# A nanobody at the helices of an ENT domain-containing protein

The starting design was a 125-residue nanobody that rested all three CDR loops on a mostly helical patch of an ENT domain-containing protein from bdelloid rotifers. All structures and binding effects here were computed, not measured.

Target: MSSRRRQKRAQLRAMESLAYSSTLSYLRAHNDYDQDAKQIIEHLRSLLHISSHRHLAELKRIINDEELERLVSLKHLGESHLKQKWIELEEKEGDEDNKINTSVNNSTTTRKKFKGT

Starting nanobody: EVQLVESGGGLVQPGGSLRLSCAASGVTFEIYGVGWFRQAPGKGREFVATHKDIGYSTRTNYADSVKGRFTISRDNAGNSVYLQMNSLRAEDTAVYYCLFEGIDVGPSISLKRYWGQGTQVTVSS

The two are predicted to dock like this:
Amino acid sequence: MSSRRRQKRAQLRAMESLAYSSTLSYLRAHNDYDQDAKQIIEHLRSLLHISSHRHLAELKRIINDEELERLVSLKHLGESHLKQKWIELEEKEGDEDNKINTSVNNSTTTRKKFKGT
Amino acid sequence: EVQLVESGGGLVQPGGSLRLSCAASGVTFEIYGVGWFRQAPGKGREFVATHKDIGYSTRTNYADSVKGRFTISRDNAGNSVYLQMNSLRAEDTAVYYCLFEGIDVGPSISLKRYWGQGTQVTVSS
Repeated sequence: MSSRRRQKRAQLRAMESLAYSSTLSYLRAHNDYDQDAKQIIEHLRSLLHISSHRHLAELKRIINDEELERLVSLKHLGESHLKQKWIELEEKEGDEDNKINTSVNNSTTTRKKFKGT
Repeated sequence: EVQLVESGGGLVQPGGSLRLSCAASGVTFEIYGVGWFRQAPGKGREFVATHKDIGYSTRTNYADSVKGRFTISRDNAGNSVYLQMNSLRAEDTAVYYCLFEGIDVGPSISLKRYWGQGTQVTVSS
């Protein structure tokens, strides 16, 4: 196996490891590990080739991480609402293109009201 | 069901040695850490020693009052933890409790603590 192929494999492995570590760090800081999160983690272990040994080492790492533990303590201060604010901000950025369209004629959009998502 | 059984306590003269053991059974989760705490009559439970597997390394800590005299060790294959106590003093007299910390993956990712029943150590002439 060539040295260049081995180096590319190592880069890919580092990317897989980082993706998994970041996801677990988020779940620790969010402190909400429901059934959906569990299923996502199971799928990620397969997709990112995460061994049982590395998974357990990552669980120990995130529990010992003082910065993540600090973030966990903020949960009851409404931290779960921040992700809705991020989505709303991103939707407003999309609406900048709609400002051009709505300045032309927005009053004609009284057709059917759309409820829900 | 997780059960912790301590042993090795007893009566010993000052300057003597004891070895405490704690065997865990019914463990179905990953053990993060093990440790020993003690409680003297009329006092709160105080830290003695811990050994933690913090992911990619380990960390061992001792209370200042026991450094150099006590040694914690662990047998991962047997789910056992030990405390070698040397140069015992009267102030080491206490009930000694083992602690296991397990990773708890429930509605959140956290640690769950399991305590032994305690074993009496008495250092007296």

Numbering is sequential along each chain and follows no antibody scheme. Binder Glu30 in CDR1 and Asp53 in CDR2 formed salt bridges with target Lys60, while binder Tyr32, Ile103, Ile109 and Leu111 gathered around target Ile63. CDR3 also reached the target loop around Tyr33. Each step modified the incumbent, the best design so far.

## Around target Lys38, Lys60 and Asn64

The predicted effect of Ile54Tyr with Thr58Gly on binding was negative. Binder Ile54 had rested against target Asn64, while Thr58 had no lasting contact. The variant could not be placed reliably, leaving the cause open.

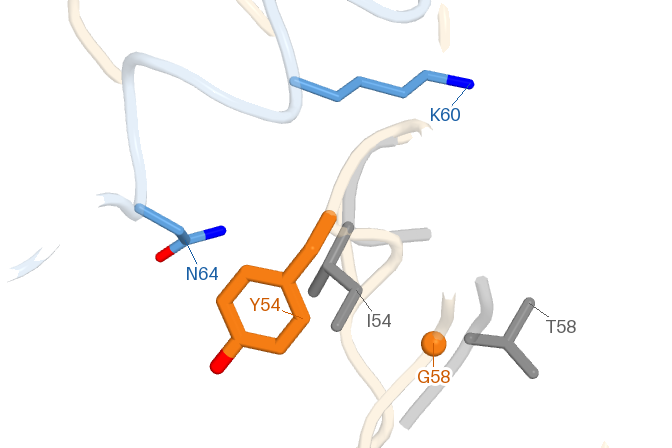
Ile54Tyr and Thr58Gly near target Lys60 and Asn64, with old side chains gray, new ones orange and target residues blue. Each close-up shows one of several predicted models, with close polar atoms joined by dashes; a bond that most other predictions lack is treated as absent in the text.

Gly106Met with Ser110Val seemed to diminish predicted affinity. The binder's Gly106 backbone had hydrogen-bonded to target Lys38, and Ser110 had grazed target Ile63. No dependable pose emerged, but replacing glycine may have restricted the loop's shape.

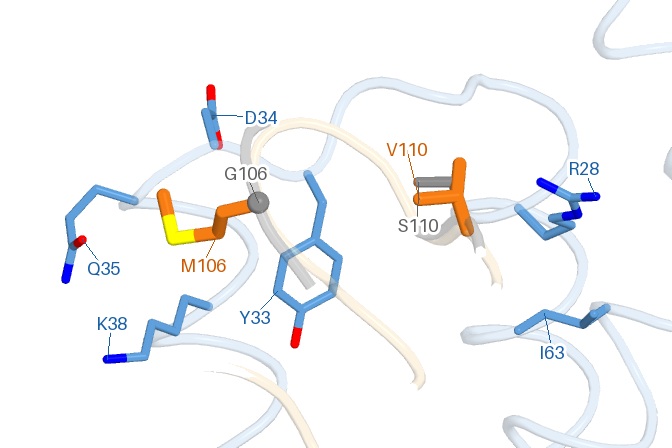
Gly106Met and Ser110Val with target Arg28, Tyr33, Lys38 and Ile63.

Once Glu30Gln and Gly106Phe were introduced, the modelled interaction weakened sharply. Glutamine lacks the charge that paired binder Glu30 with target Lys60, and phenylalanine adds bulk where the backbone met target Lys38. Either could have mattered, and the pose was uncertain.

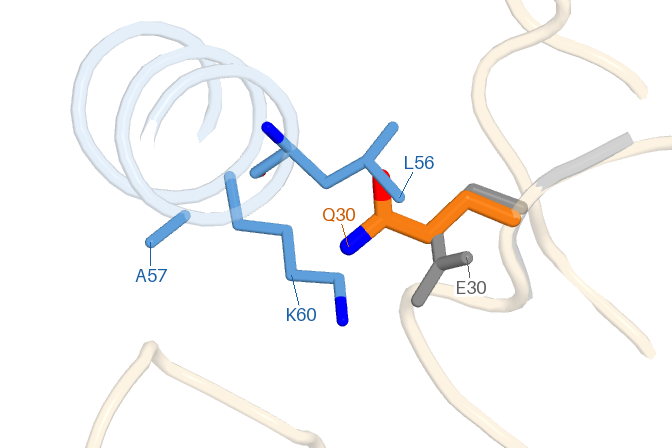
Glu30Gln overlaid on the earlier pose, beside target Leu56, Ala57 and Lys60.

With Tyr32Phe, Pro107Ala and Ser108Thr, affinity was expected to increase, and this variant became the incumbent. Binder Phe32 stayed against target Lys60 and Ile63, trading a hydrogen bond to Asn64 for packing. The backbone bond from position 107 moved from target Tyr33 to Ala37, while Thr108 kept the contact with target Asn31.

Elsewhere, binder Asp53 gained a backbone hydrogen bond to target Asn64 and binder Val105 met target Lys38, though Tyr56 lost its bonds to target Arg54 and Glu58. Removing proline may have let CDR3 settle, but no substitution was tested alone.

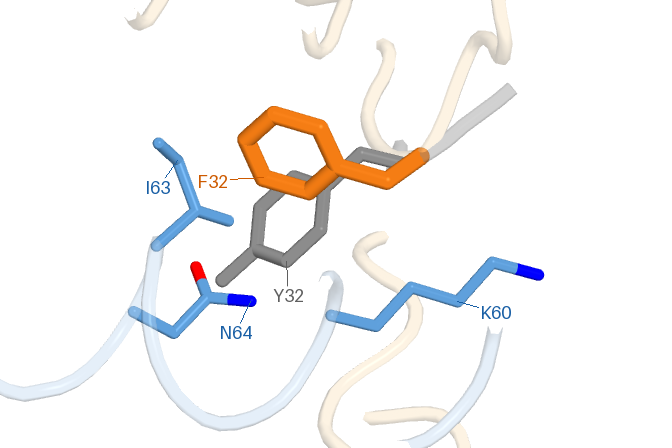
Tyr32Phe beside target Lys60, Ile63 and Asn64.

Against the target, the Ile54Leu and Gly106Asp variant was predicted to perform worse than the incumbent. Binder Leu54 still met target Asn64 and added a backbone bond to Arg61. However, Gly106 had bonded to the backbone of target Ala37 and Lys38, whereas Asp106 only brushed Lys38. An opposite charge apparently did not make up for that pairing.

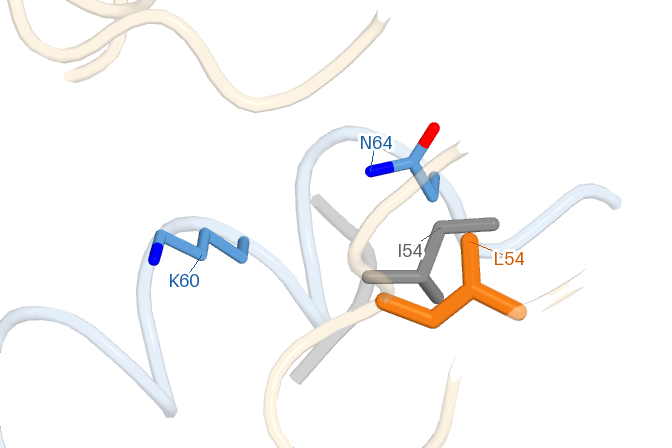
Ile54Leu near target Lys60 and Asn64.

## Along the helix bearing target Leu59 and Ile63

The computed effect of Gly55Ile, Ile103Ser and Ser110Gly on binding was strongly negative. Binder Gly55 and Ser110 had made only glancing contacts, but Ile103 had nestled against target Leu59, Lys60 and Ile63. Small, polar serine probably covered that greasy surface poorly, though no reliable pose confirmed it.

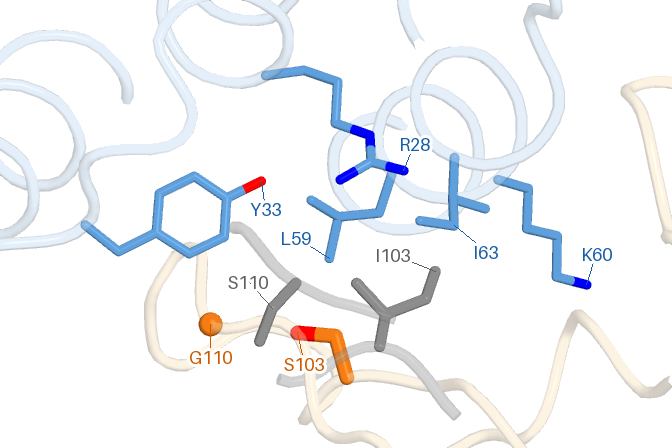
Ile103Ser and Ser110Gly with target Arg28, Leu59, Lys60 and Ile63.

Ile103Met with Gly106Ser appeared to lower modelled affinity. The binder shifted, and Met103 kept target Leu59 and Lys60 but lost Ile63. Ser106 gave up the backbone bonds to target Ala37 and Lys38, so lost packing and lost pairing were both plausible causes.

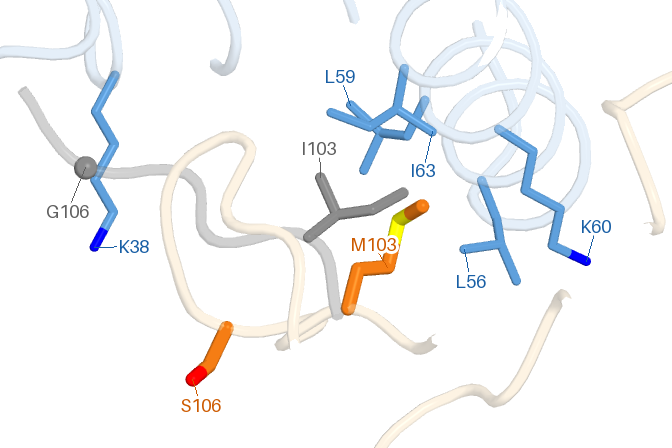
Ile103Met and Gly106Ser with target Lys38, Leu59, Lys60 and Ile63.

Once Tyr56Ser and Ile103Leu were in place, the predicted interaction weakened greatly. Serine removed the binder ring that had lain against target His53 and Ala57. Leucine kept position 103 hydrophobic but branches differently from isoleucine. Without a trustworthy pose, neither explanation could be checked.

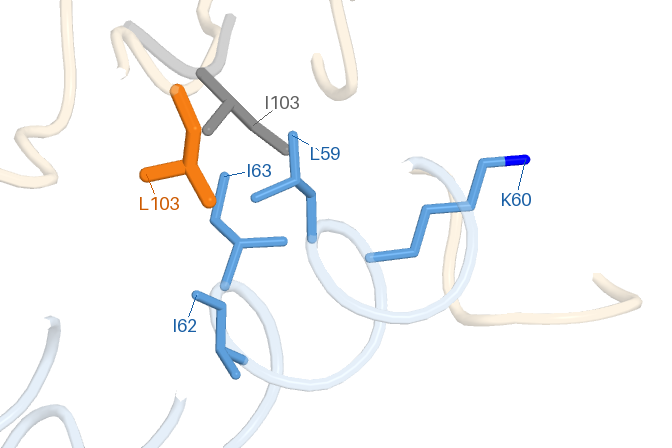
Ile103Leu among target Leu59, Lys60, Ile62 and Ile63.

Given Glu30Asp and Ile54Tyr, affinity was expected to fall steeply. Aspartate keeps the charge but has less reach toward target Lys60, and tyrosine may have crowded target Asn64. Both remained guesses because the binder found no convincing placement.

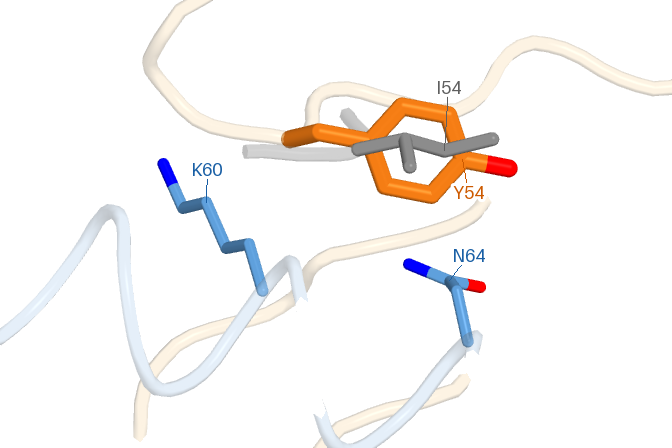
Ile54Tyr overlaid on the earlier pose, near target Lys60 and Asn64.

The Phe32Asp, Ala107Phe and Thr108Tyr variant was predicted to bind less well than the incumbent. Binder Asp32 gained a salt bridge to target Lys60 but lost the ring's contacts with Ile63 and Asn64. Phe107 lost the backbone bond to target Ala37, and Tyr108 left target Asn31. The added charge pair apparently could not offset these losses.

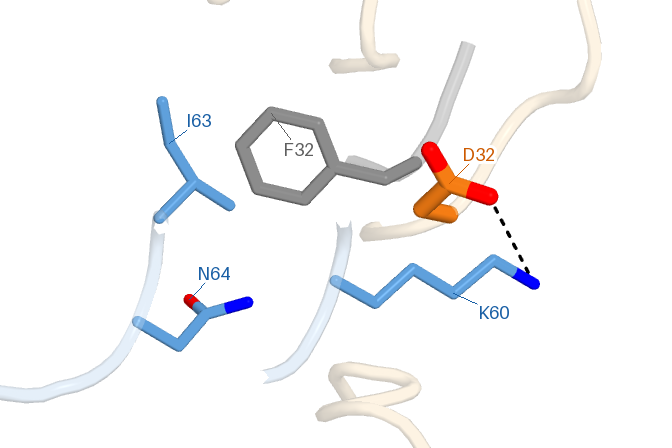
Phe32Asp beside target Lys60, Ile63 and Asn64.

## The far end of CDR3 and the edge of CDR2

The modelled effect of Gly55Asp, Gly106Thr and Ile109Ser on binding was negative. Binder Ile109 had sat among target Leu27, Ile41, Leu59 and Ile62, a hydrophobic cluster ill suited to serine. The nanobody adopted a different pose, with Ser109 making a backbone hydrogen bond to target His55, Asp55 pairing with target Lys60, and Thr106 holding no stable contact.

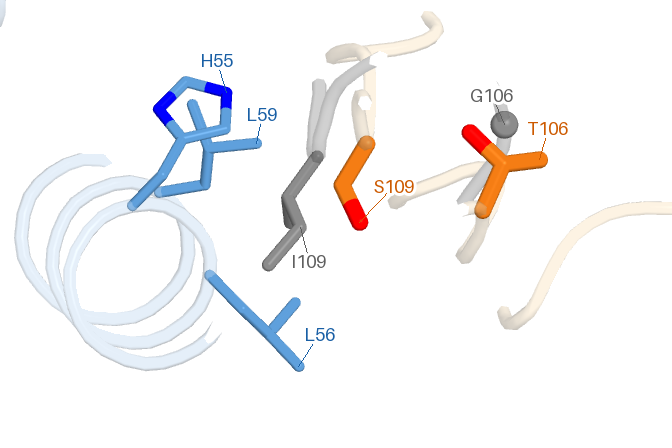
Ile109Ser and Gly106Thr with target His55, Leu56 and Leu59, the old binder overlaid on the new pose.

Gly106Ala with Leu111Arg seemed to cut predicted affinity severely. Even alanine restricts a backbone more than glycine does, and arginine put a charge where binder Leu111 had met target Ile63. The pose was too uncertain to distinguish these possibilities.

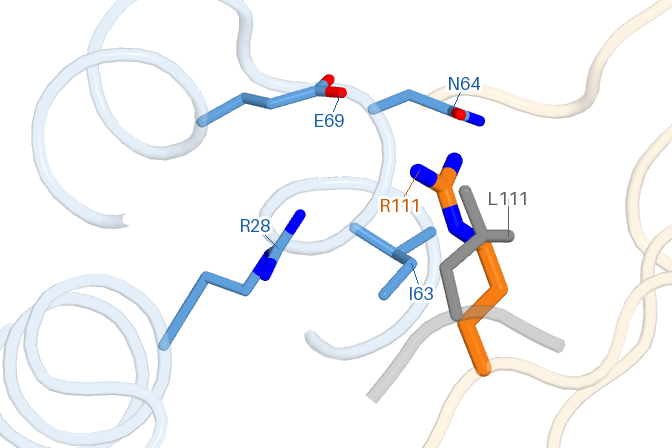
Leu111Arg with target Arg28, Ile63, Asn64 and Glu69.

Once Lys52Ser, Gly106Tyr and Leu111Trp were introduced, the computed interaction became much weaker. Binder Lys52 had only skimmed target Asn64. The new rings may have crowded the backbone pairing at target Ala37 and the packing at Ile63, although no clear pose emerged.

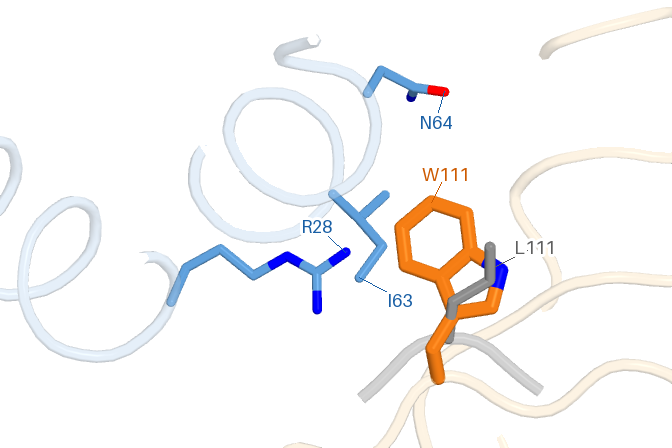
Leu111Trp overlaid on the earlier pose, near target Arg28, Ile63 and Asn64.

With Lys52Arg and Leu111Ala, affinity was expected to rise, and both substitutions were carried forward. Binder Arg52 skimmed target Asn64 as lysine had, and Ala111 still touched target Ile63. A small side chain was enough to keep that contact, but the contacts did not explain the gain.

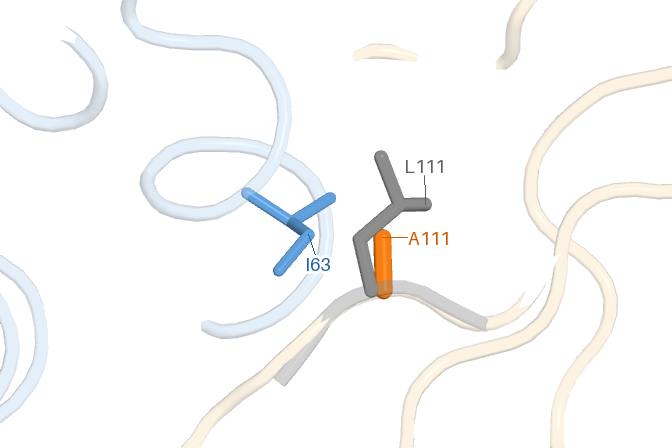
Leu111Ala beside target Ile63.

Against the target, the Ile54Leu, Gly106Ser and Ser110Arg variant was predicted to perform far worse than the new incumbent. Binder Leu54 added a backbone bond to target Arg61, and Arg110 grazed target Ile63. But the pose shifted, Ser106 held no steady contact, and its neighbours Val105 and Ala107 let go of target Lys38 and Ala37.

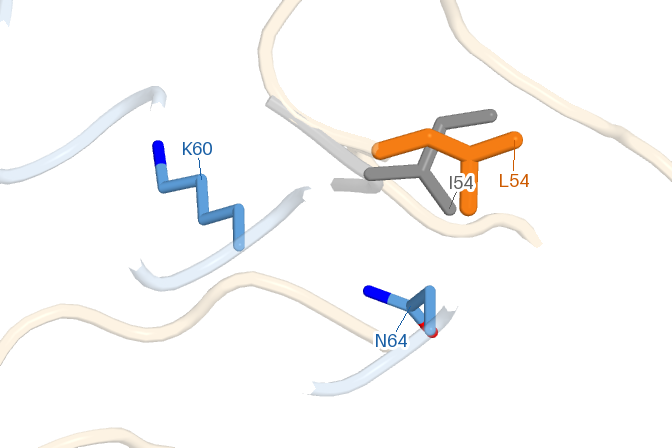
Ile54Leu with target Lys60 and Asn64.

The predicted effect of just Ile54Leu and Ser110Arg on binding was also strongly negative. Binder Leu54 again bonded to target Arg61, while position 110 lost its light contacts. The pose shifted, and Gly106, though retained, lost its bonds to target Ala37 and Lys38. Substitutions elsewhere could evidently undo that pairing.

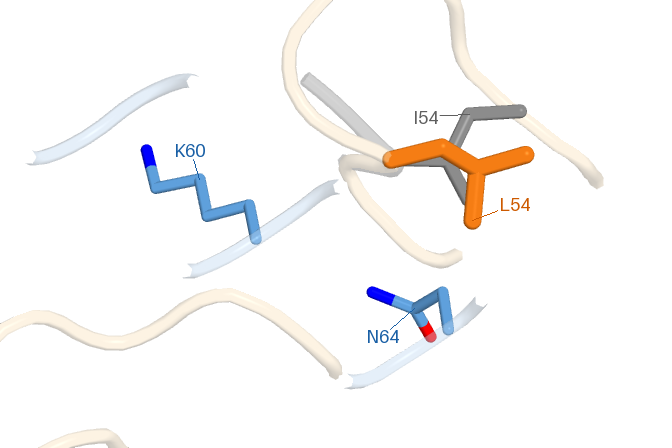
Ile54Leu near target Lys60 and Asn64, the old binder overlaid on the new pose.

## The whole interface

The best design carried Tyr32Phe, Lys52Arg, Pro107Ala, Ser108Thr and Leu111Ala. It was predicted to bind far better than the start, with moderate confidence in the modelled interface.

Final nanobody: EVQLVESGGGLVQPGGSLRLSCAASGVTFEIFGVGWFRQAPGKGREFVATHRDIGYSTRTNYADSVKGRFTISRDNAGNSVYLQMNSLRAEDTAVYYCLFEGIDVGATISAKRYWGQGTQVTVSS

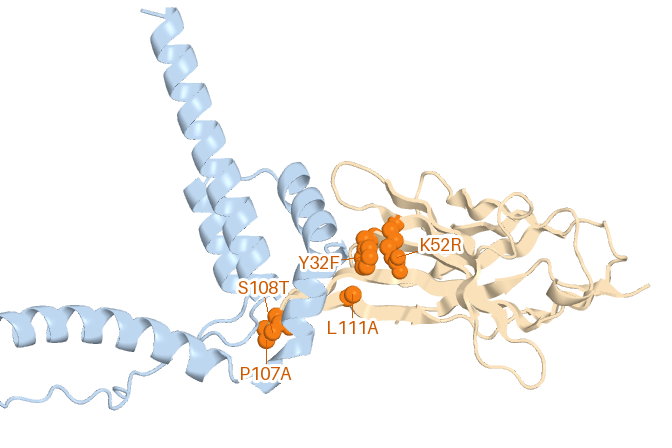
The final complex, with the target pale blue, the binder pale orange and substituted side chains as orange spheres.

The predictions favored a binder with acidic Glu30 and Asp53 around target Lys60, and hydrophobic Phe32, Ile103 and Ile109 covering the surface around target Leu59, Ile62 and Ile63. They also favored small residues, Gly106 and Ala107, pairing backbone to backbone with the target at Ala37 and Lys38. Binder Ile54, aromatic Tyr56 and a small Ala111 completed the contacts along the helix.

The predictions disfavored every variant that replaced binder Gly106, Ile54 or Ile103, as well as those with serine at 109 or a bulky arginine or tryptophan at 111. Because substitutions always came in groups, these preferences remained inferences. Where a new salt bridge or hydrogen bond came at the cost of CDR3's backbone pairing, predicted binding fell.